Biochemist: The target is the RCK C-terminal domain of APJL_0985, a putative transport protein from Actinobacillus pleuropneumoniae serotype 3. The binder is a nanobody, numbered sequentially along its chain.

Target: QEFDNNQNQQKEGLDTLNVRLTNPNLGGLKLKEIPDFESHTVIYSRLKRNDQLIVPNVDTVLNVGDVLHLVGEKATLHKMQLILGE

Starting design: QVQLQESGGGLVQAGGSLRLSCAVSGSSVSNNEMDWYRQAPGKQRELVASLDLVGSPDYADSVKGRFTITRDNAKNTVYLQMNSLKPEDTAVYYCHAVKYDGLGSNRYTDYWGQGTQVTVSS

Predicted structure:
């Protein structure tokens, strides 16, 4: 079956947010090591570091100063903003 | 199953413009994050433009203001409009699609086109 039905439902209510990683406790961690990673319903869509744009995966190591582009529900994005250092 | 076919590359003078196209089959462009990468000889492949699941674009700093990524859902096609081209934009340009398993996992399957050559002469 086409993915359209499932993706359309997941895309309803989705928003985006760019968050600069300023929480020093998260520098050096892999993406999957962010506190409560598996309970958050967001996609880390892109990472900008030193003028480079990257598509991260769960093993990507984070640096303080990275800009993370998140896709998810608005309430969850605001929660992630608090965790990451906004 | 998912196939990406780039077109629109070629030779162009510095300051000129090109529009690249990426025709997608086997999946809807609106269900994927869609990217353009480029690779110049002797360099690593770099992400230059990206369009997320909600249609929000982002760009590498080296092309921001000159390149524009768009999509046409009816034609199931992604475009890269490249203006004010410079010799350093010379590269093979690749279309890339990212299909996530769902929210919260960041696991994905990705697909690549075969690439289209862009050559910018001074």
């Amino acid at each position: 079956q086409e993915f359209d039905n499932n993706q359309n439902q997941q895309k309803e209510g989705l928003d985006t947010l760019n968050v600069r990683l300023t929480n020093p406790n998260l520098g050096g961690l892999k993406l999957k090591e962010i506190p409560d990673f598996e309970s958050h319903t967001v996609i880390y869509s892109r990472l900008k570091r030193n003028d480079q744009l990257i598509v991260p995966n769960v093993d990507t190591v984070l640096n303080v100063g990275d800009v993370l582009h998140l896709v998810g529900e608005k309430a969850t994005l605001h929660k992630m903003q608090l965790i990451l250092g906004e | 199953q998912v196939q990406l076919q780039e077109s629109g590359g070629g030779l162009v003078q510095a300051g000129g413009s090109l529009r690249l196209s990426c025709a997608v089959s086997g999946s809807s462009v609106s269900n994927n994050e869609m990217d353009w990468y480029r690779q110049a000889p002797g360099k690593q492949r770099e992400l230059v433009a990206s369009l997320d699941l909600v249609g929000s674009p982002d760009y590498a700093d080296s092309v921001k203001g000159r390149f524009t990524i768009t999509r046409d859902n009816a034609k199931n096609t992604v475009y890269l409009q490249m203006n004010s081209l410079k010799p350093e934009d010379t590269a093979v340009y690749y279309c890339h699609a990212v299909k996530y398993d769902g929210l919260g996992s960041n696991r994905y399957t990705d697909y690549w086109g075969q690439g289209t050559q862009v050559t910018v002469s001074s």

How does it sit?

Structural biologist: Every structure here, and every verdict on whether binding rises, falls or holds, comes from computation rather than measurement. The binder's CDR2 lies along the target strand bearing Arg46 and Lys48, CDR3 covers target residues 41 to 44, and CDR1 reaches target Gln7, Lys11 and Ser45. Framework Leu47 rests on target Leu53 and Ile54.

Biochemist: The first trial is S27T in CDR1, where the serine makes no steady target contact. Could it cost the binder some predicted grip?

Structural biologist: No, the modelled grip stays about as before. Threonine makes no steady contact either, so its extra methyl probably goes unused. We keep the starting design.

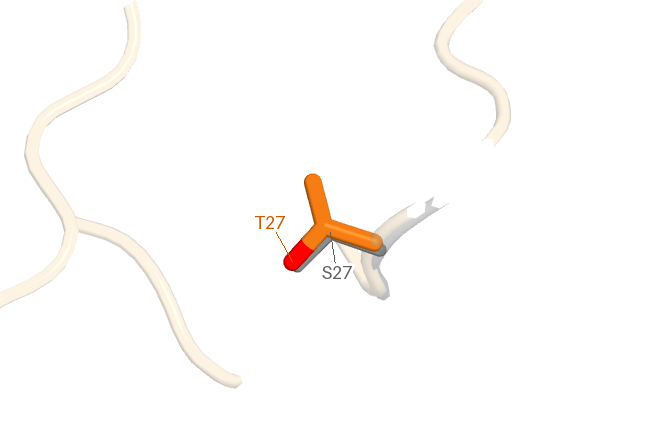
S27T, with the old binder overlaid on the new pose, the old side chain gray and the new orange; target residues, blue in close-ups, are too distant to appear. Each close-up shows one of several predicted models, with close polar atoms joined by dashes; only those that persist from model to model count as bonds in the text.

Biochemist: The binder's CDR1 Glu33 hydrogen-bonds to and packs against target Ser45. Is E33Q a predicted upgrade?

Structural biologist: Yes, an upgrade, and it becomes the running best. Gln33 hydrogen-bonds to the backbone of Ser45. An amide can donate to a backbone carbonyl, which a carboxylate cannot, and it may be cheaper to shield from water.

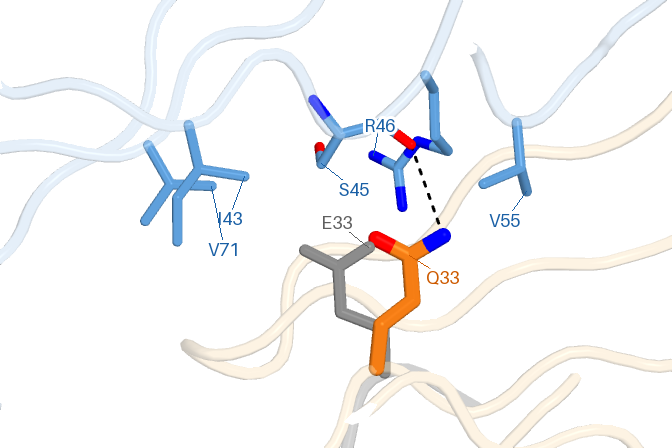
E33Q beside target Ile43, Ser45 and Arg46.

Biochemist: CDR3 Tyr108 lies against target Val55 and Asn57. Would Y108F be a stronger or weaker candidate?

Structural biologist: Neither; it seems equivalent in the predictions, so tyrosine stays. Phenylalanine keeps the Asn57 contact but not Val55. The hydroxyl apparently matters little.

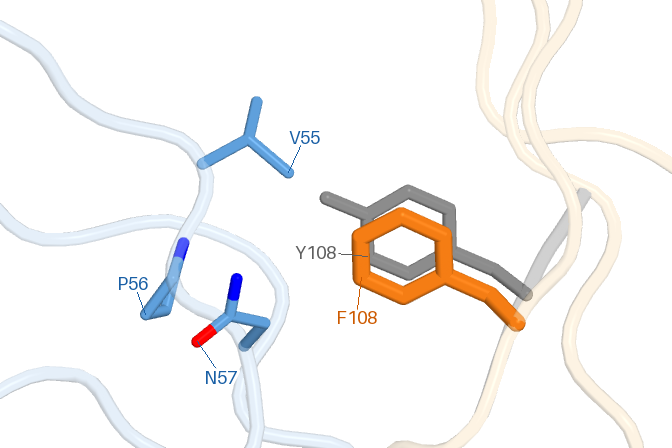
Y108F near target Val55, Pro56 and Asn57.

Biochemist: CDR2 Pro57 grazes target Arg46, and CDR3 Gly104 hydrogen-bonds backbone to backbone with target Val42. Does P57W with G104S improve predicted binding?

Structural biologist: Yes, an improvement, and both mutations join the running best. Trp57 still only grazes Arg46, while Ser104 skims target residues 40 to 43. The pose shifts: binder Leu47 gains target Val55, and binder Ser56 gains a hydrogen bond to Arg46 as Ser50 loses its own. The reseating may be what helps, but neither mutation can be credited alone.

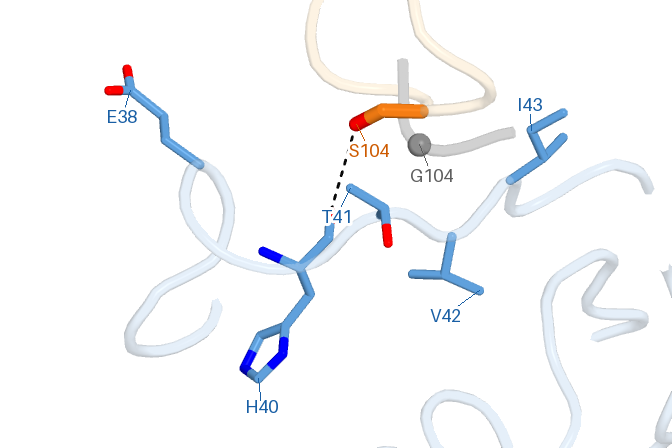
G104S beside target His40, Thr41, Val42 and Ile43.

Biochemist: CDR2 Ser56 hydrogen-bonds to target Arg46 and His69, and neighbouring Trp57 brushes Arg46. Can you tell me whether S56W with W57A damages the modelled interface?

Structural biologist: Yes, binding likely suffers, so we drop the pair. Trp56 packs against target Phe3 and His69 and keeps the backbone bond to Arg46, but the serine's other hydrogen bonds go. Ala57 still brushes Arg46. Bulk at 56 may be unwelcome, though this trial cannot separate the mutations.

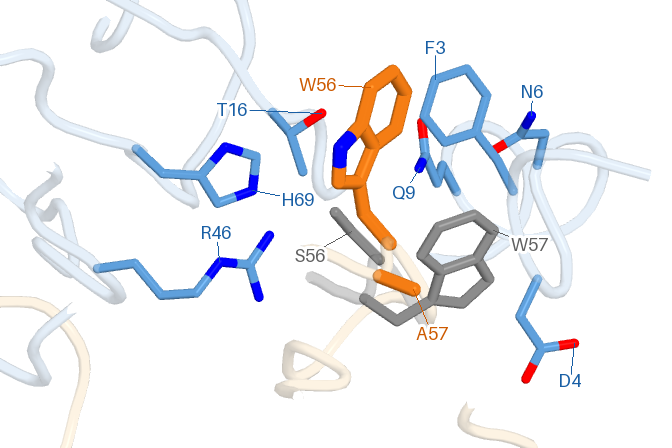
S56W and W57A near target Phe3, Arg46 and His69.

Biochemist: CDR3 Gly102 only just reaches target Thr41. How does G102S stack up against the running best on predicted binding?

Structural biologist: Behind it, so glycine stays. Ser102 merely grazes target Ile43. Contacts rearrange elsewhere, with binder Leu103 leaving target Leu14 and binder Ser105 leaving target Phe37, though others form. Perhaps the loop needs glycine's backbone freedom.

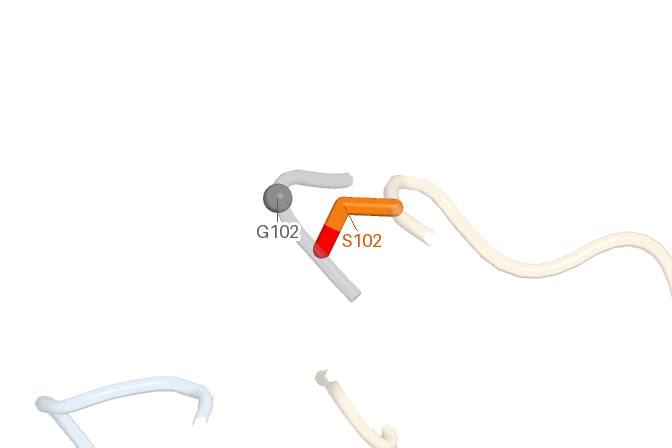
G102S, with no target residue near enough to draw.

Biochemist: Take S56W alone, replacing the serine that bonds to target Arg46 and His69. Could that cost some predicted grip?

Structural biologist: Yes, the modelled grip loosens, and we keep serine. Tryptophan touches target Asn5, Gln9, Thr16 and His69, even hydrogen-bonding to Thr16, yet more contact brings no benefit. A large ring seems ill suited to this polar spot, and it needs no help from W57A to do harm.

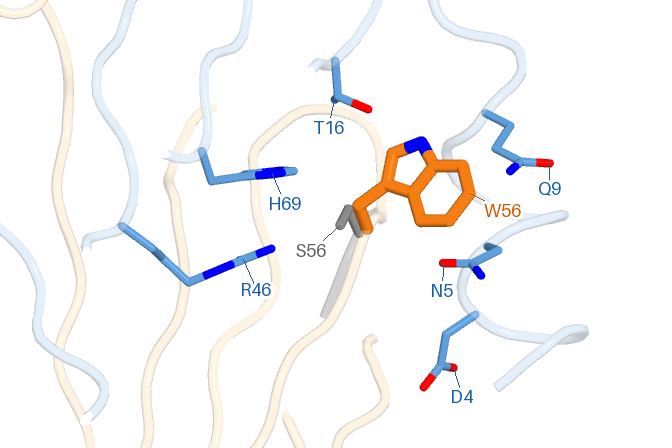
S56W among target Asn5, Gln9, Thr16, Arg46 and His69.

Biochemist: CDR2 Asp58 packs against target Arg46 and Leu53 and forms a salt bridge with target Lys48. Is D58W a predicted upgrade?

Structural biologist: No, a large downgrade, and we discard it. Tryptophan keeps that packing but cannot form the salt bridge, and binder Leu47, Ser50 and Asp52 also lose packing contacts. This basic patch probably wants a compact, negatively charged partner.

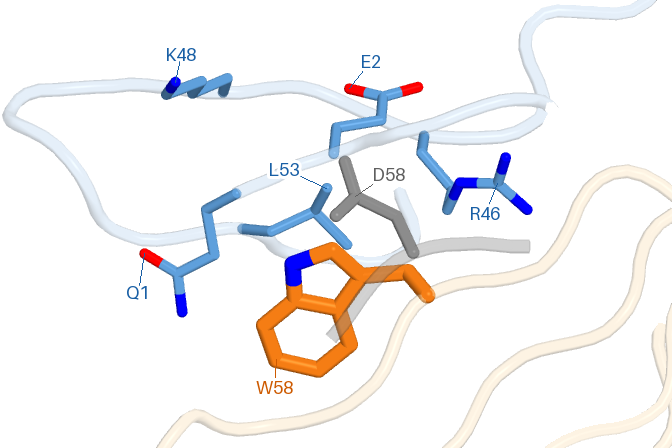
D58W beside target Arg46, Lys48 and Leu53.

Biochemist: Binder Gln33 bonds to the backbone of target Ser45, and binder Ser104 skims target residues 40 to 43. Would Q33D with S104G make a stronger or weaker candidate?

Structural biologist: Much weaker, the predictions suggest, so neither is kept. Asp33 leaves Ser45 for a salt bridge with target Arg46, while Gly104 skims the same stretch as serine. The pose shifts, and binder Ser56 loses its bonds to Arg46. The new salt bridge may pull the interface out of register, but either mutation could contribute.

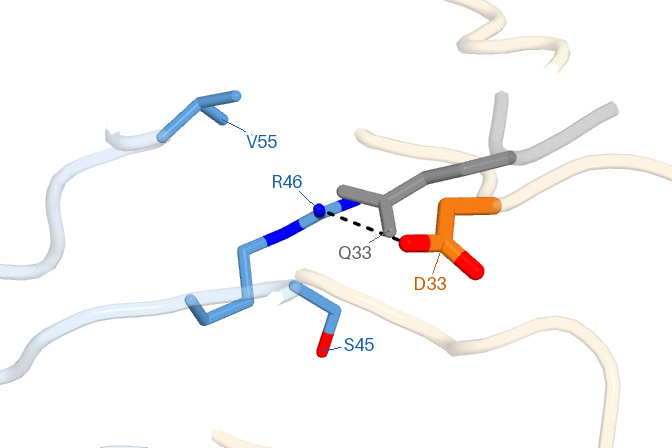
Q33D near target Ser45, Arg46 and Val55.

Biochemist: Does S104L, replacing that lightly touching CDR3 serine, improve predicted binding?

Structural biologist: No, it is expected to be neither better nor worse, so serine stays. Leucine packs against target Leu14, Thr41 and Ile43, but the pose shifts and binder Leu103 loses Leu14. One leucine seems largely to take over the other's job.

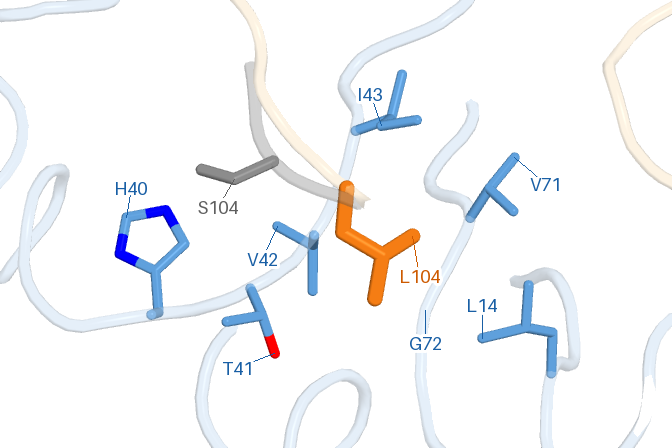
S104L beside target Leu14, Thr41 and Ile43.

Biochemist: Can you tell me whether S56G, removing the binder hydroxyl near target Arg46 and His69, damages the modelled interface?

Structural biologist: No, binding likely holds, though we keep serine. Glycine hardly reaches Arg46, but binder Ser50 gains a hydrogen bond to that arginine and binder Asp52 a salt bridge. Neighbours apparently compensate, which suggests tryptophan's problem is bulk rather than the missing hydroxyl.

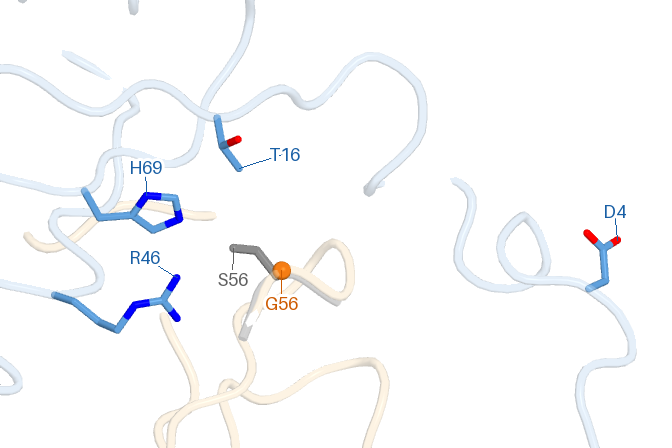
S56G near target Thr16, Arg46 and His69.

Biochemist: CDR1 Ser30 hydrogen-bonds through its backbone to target Lys11. How does S30L stack up against the running best?

Structural biologist: Roughly level in predicted binding, and it isn't adopted. Leucine keeps that bond, which needs no particular side chain, and adds packing against target Gln7. Covering a polar residue there probably earns little.

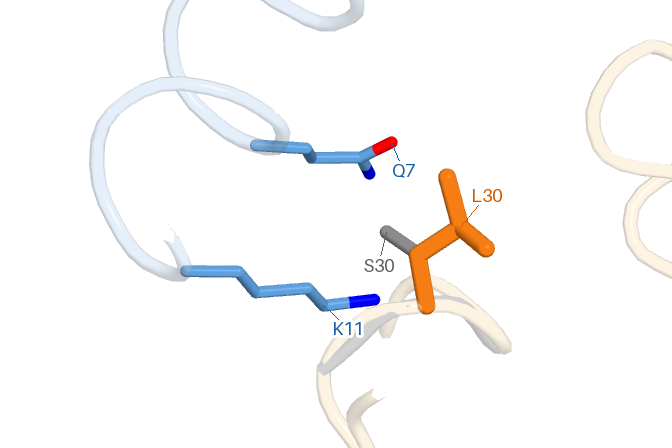
S30L by target Gln7 and Lys11, with the old binder overlaid on the new pose.

Biochemist: Now pair Q33D with W57A, replacing the binder's glutamine at target Ser45 and its tryptophan grazing target Arg46. Could that cost some predicted grip?

Structural biologist: Yes, the modelled grip loosens, and the running best stands. Asp33 again trades Ser45 for a salt bridge with Arg46, the pose shifts, and Ala57 has no steady contact. Aspartate is common to both setbacks involving position 33, making it a suspect, although it is not isolated in either.

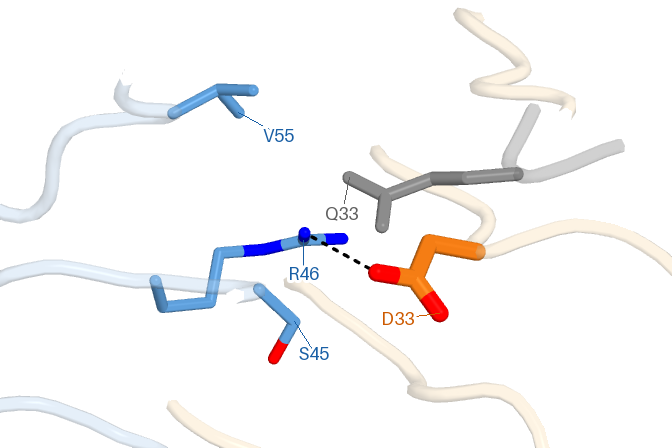
Q33D beside target Ser45, Arg46 and Val55.

Biochemist: CDR3 Asn106 rests against Phe37 in a target helix. Is N106A a predicted upgrade?

Structural biologist: Yes, an upgrade, and the new running best. Alanine packs against both Phe37 and target Glu38. A small nonpolar group plausibly nestles against the helix better than an amide that has no hydrogen bond to the target.

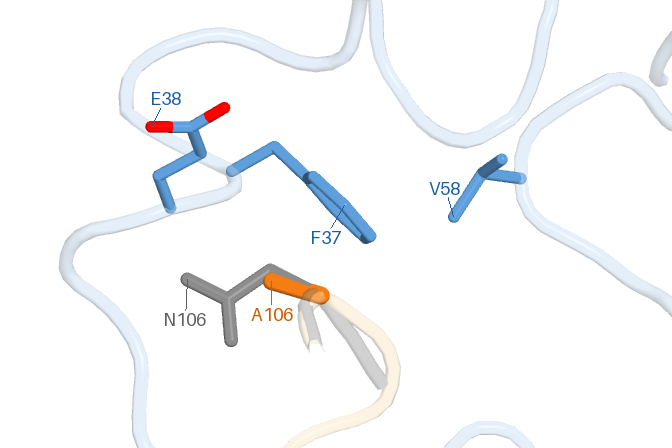
N106A beside target Phe37, Glu38 and Val58.

Biochemist: In CDR2, binder Leu51 grazes target Arg46, and binder Leu53 bonds through its backbone to target Lys11. Would L51I with L53I be a stronger or weaker candidate?

Structural biologist: Neither; the predictions look equivalent, so both leucines stay. Ile51 has no steady contact, while Ile53 keeps the Lys11 bond and adds packing against target Val71. These conservative swaps probably change too little to matter.

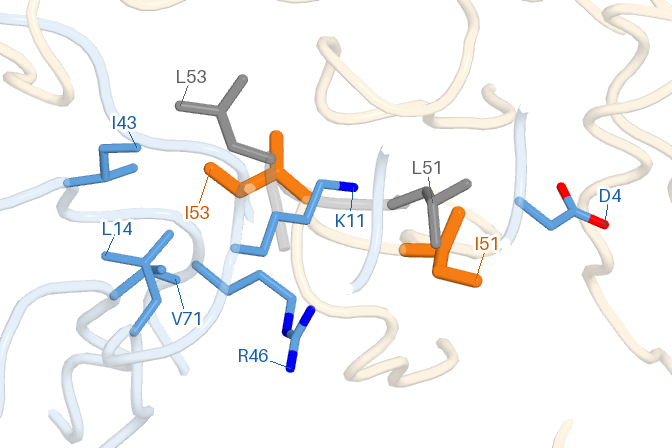
L51I and L53I near target Lys11, Arg46 and Val71.

Biochemist: Does S56N, replacing the binder serine bonded to target Arg46 and His69, improve predicted binding?

Structural biologist: No, modelled binding is about the same, and serine remains. Asparagine keeps the bonds to Arg46 and packs against His69 instead of bonding to it. With glycine also tolerated and tryptophan disfavored, modest size looks like the requirement.

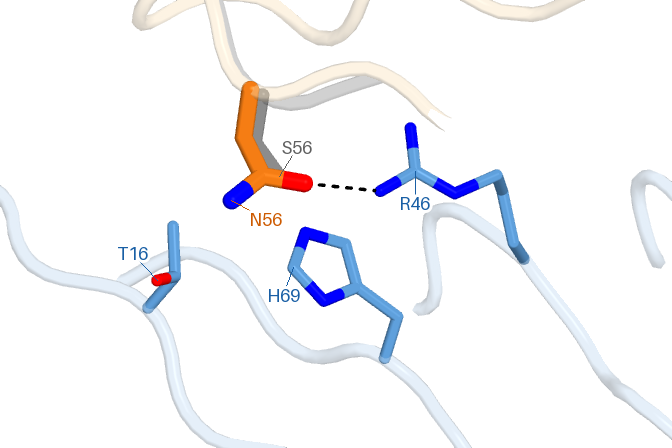
S56N beside target Thr16, Arg46 and His69.

Biochemist: Binder Asp58 pairs with target Lys48. CDR3 Leu103 packs against target Leu14 and Ile43 and bonds backbone to backbone with target Val42. Can you tell me whether D58I with L103E damages the modelled interface?

Structural biologist: Yes, binding likely suffers badly, and neither is kept. Ile58 packs against target Phe3, Arg46 and Leu53 but has no salt bridge. Glu103 only skims the hydrophobic patch and loses the Val42 bond. Removing charge beside a lysine and adding it beside nonpolar residues could both hurt; their shares are unknown.

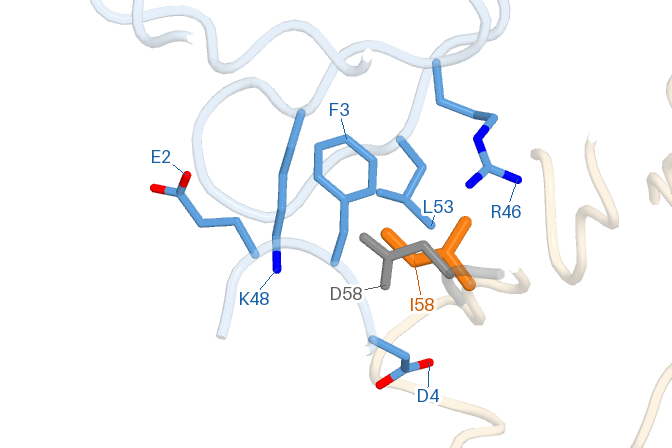
D58I near target Phe3, Arg46, Lys48 and Leu53.

Biochemist: Which design is best overall?

Structural biologist: The one carrying E33Q, P57W, G104S and N106A. It is predicted to bind far better than the start, with a confidently modelled interface.

Final design: QVQLQESGGGLVQAGGSLRLSCAVSGSSVSNNQMDWYRQAPGKQRELVASLDLVGSWDYADSVKGRFTITRDNAKNTVYLQMNSLKPEDTAVYYCHAVKYDGLSSARYTDYWGQGTQVTVSS

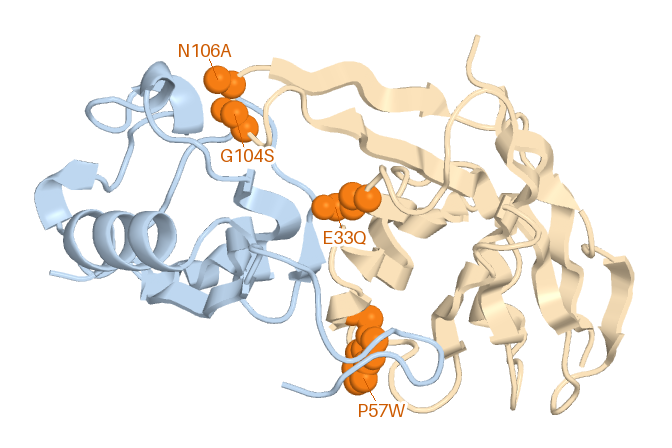
The final complex, with the target pale blue, the binder pale orange and side chains that differ from the start as orange spheres.

Biochemist: So what does this target want from a binder?

Structural biologist: Around target Ser45, Arg46, Lys48 and His69, the predictions favor well-placed polar groups: neutral glutamine at binder position 33, a modest side chain or none at 56, and aspartate at 58 for the Lys48 salt bridge. Binder Asp52 and Leu47 support this face, though neither is varied here.

In CDR3, they favor glycine at 102, alanine at 106 against target Phe37, and apparently leucine at 103 over target Leu14 and Ile43. Backbone bonds from binder residues 103 and 105 hold target Val42. Trp57 and Ser104 help as a pair, and leucine serves equally at 104. The swaps at 27, 30, 51, 53 and 108 make little predicted difference.

The predictions argue against tryptophan at 56 or 58 and serine at 102, and, less certainly, against aspartate at 33, isoleucine at 58 and glutamate at 103. Above all, they favor side chains that fit their surroundings over those that merely add contacts.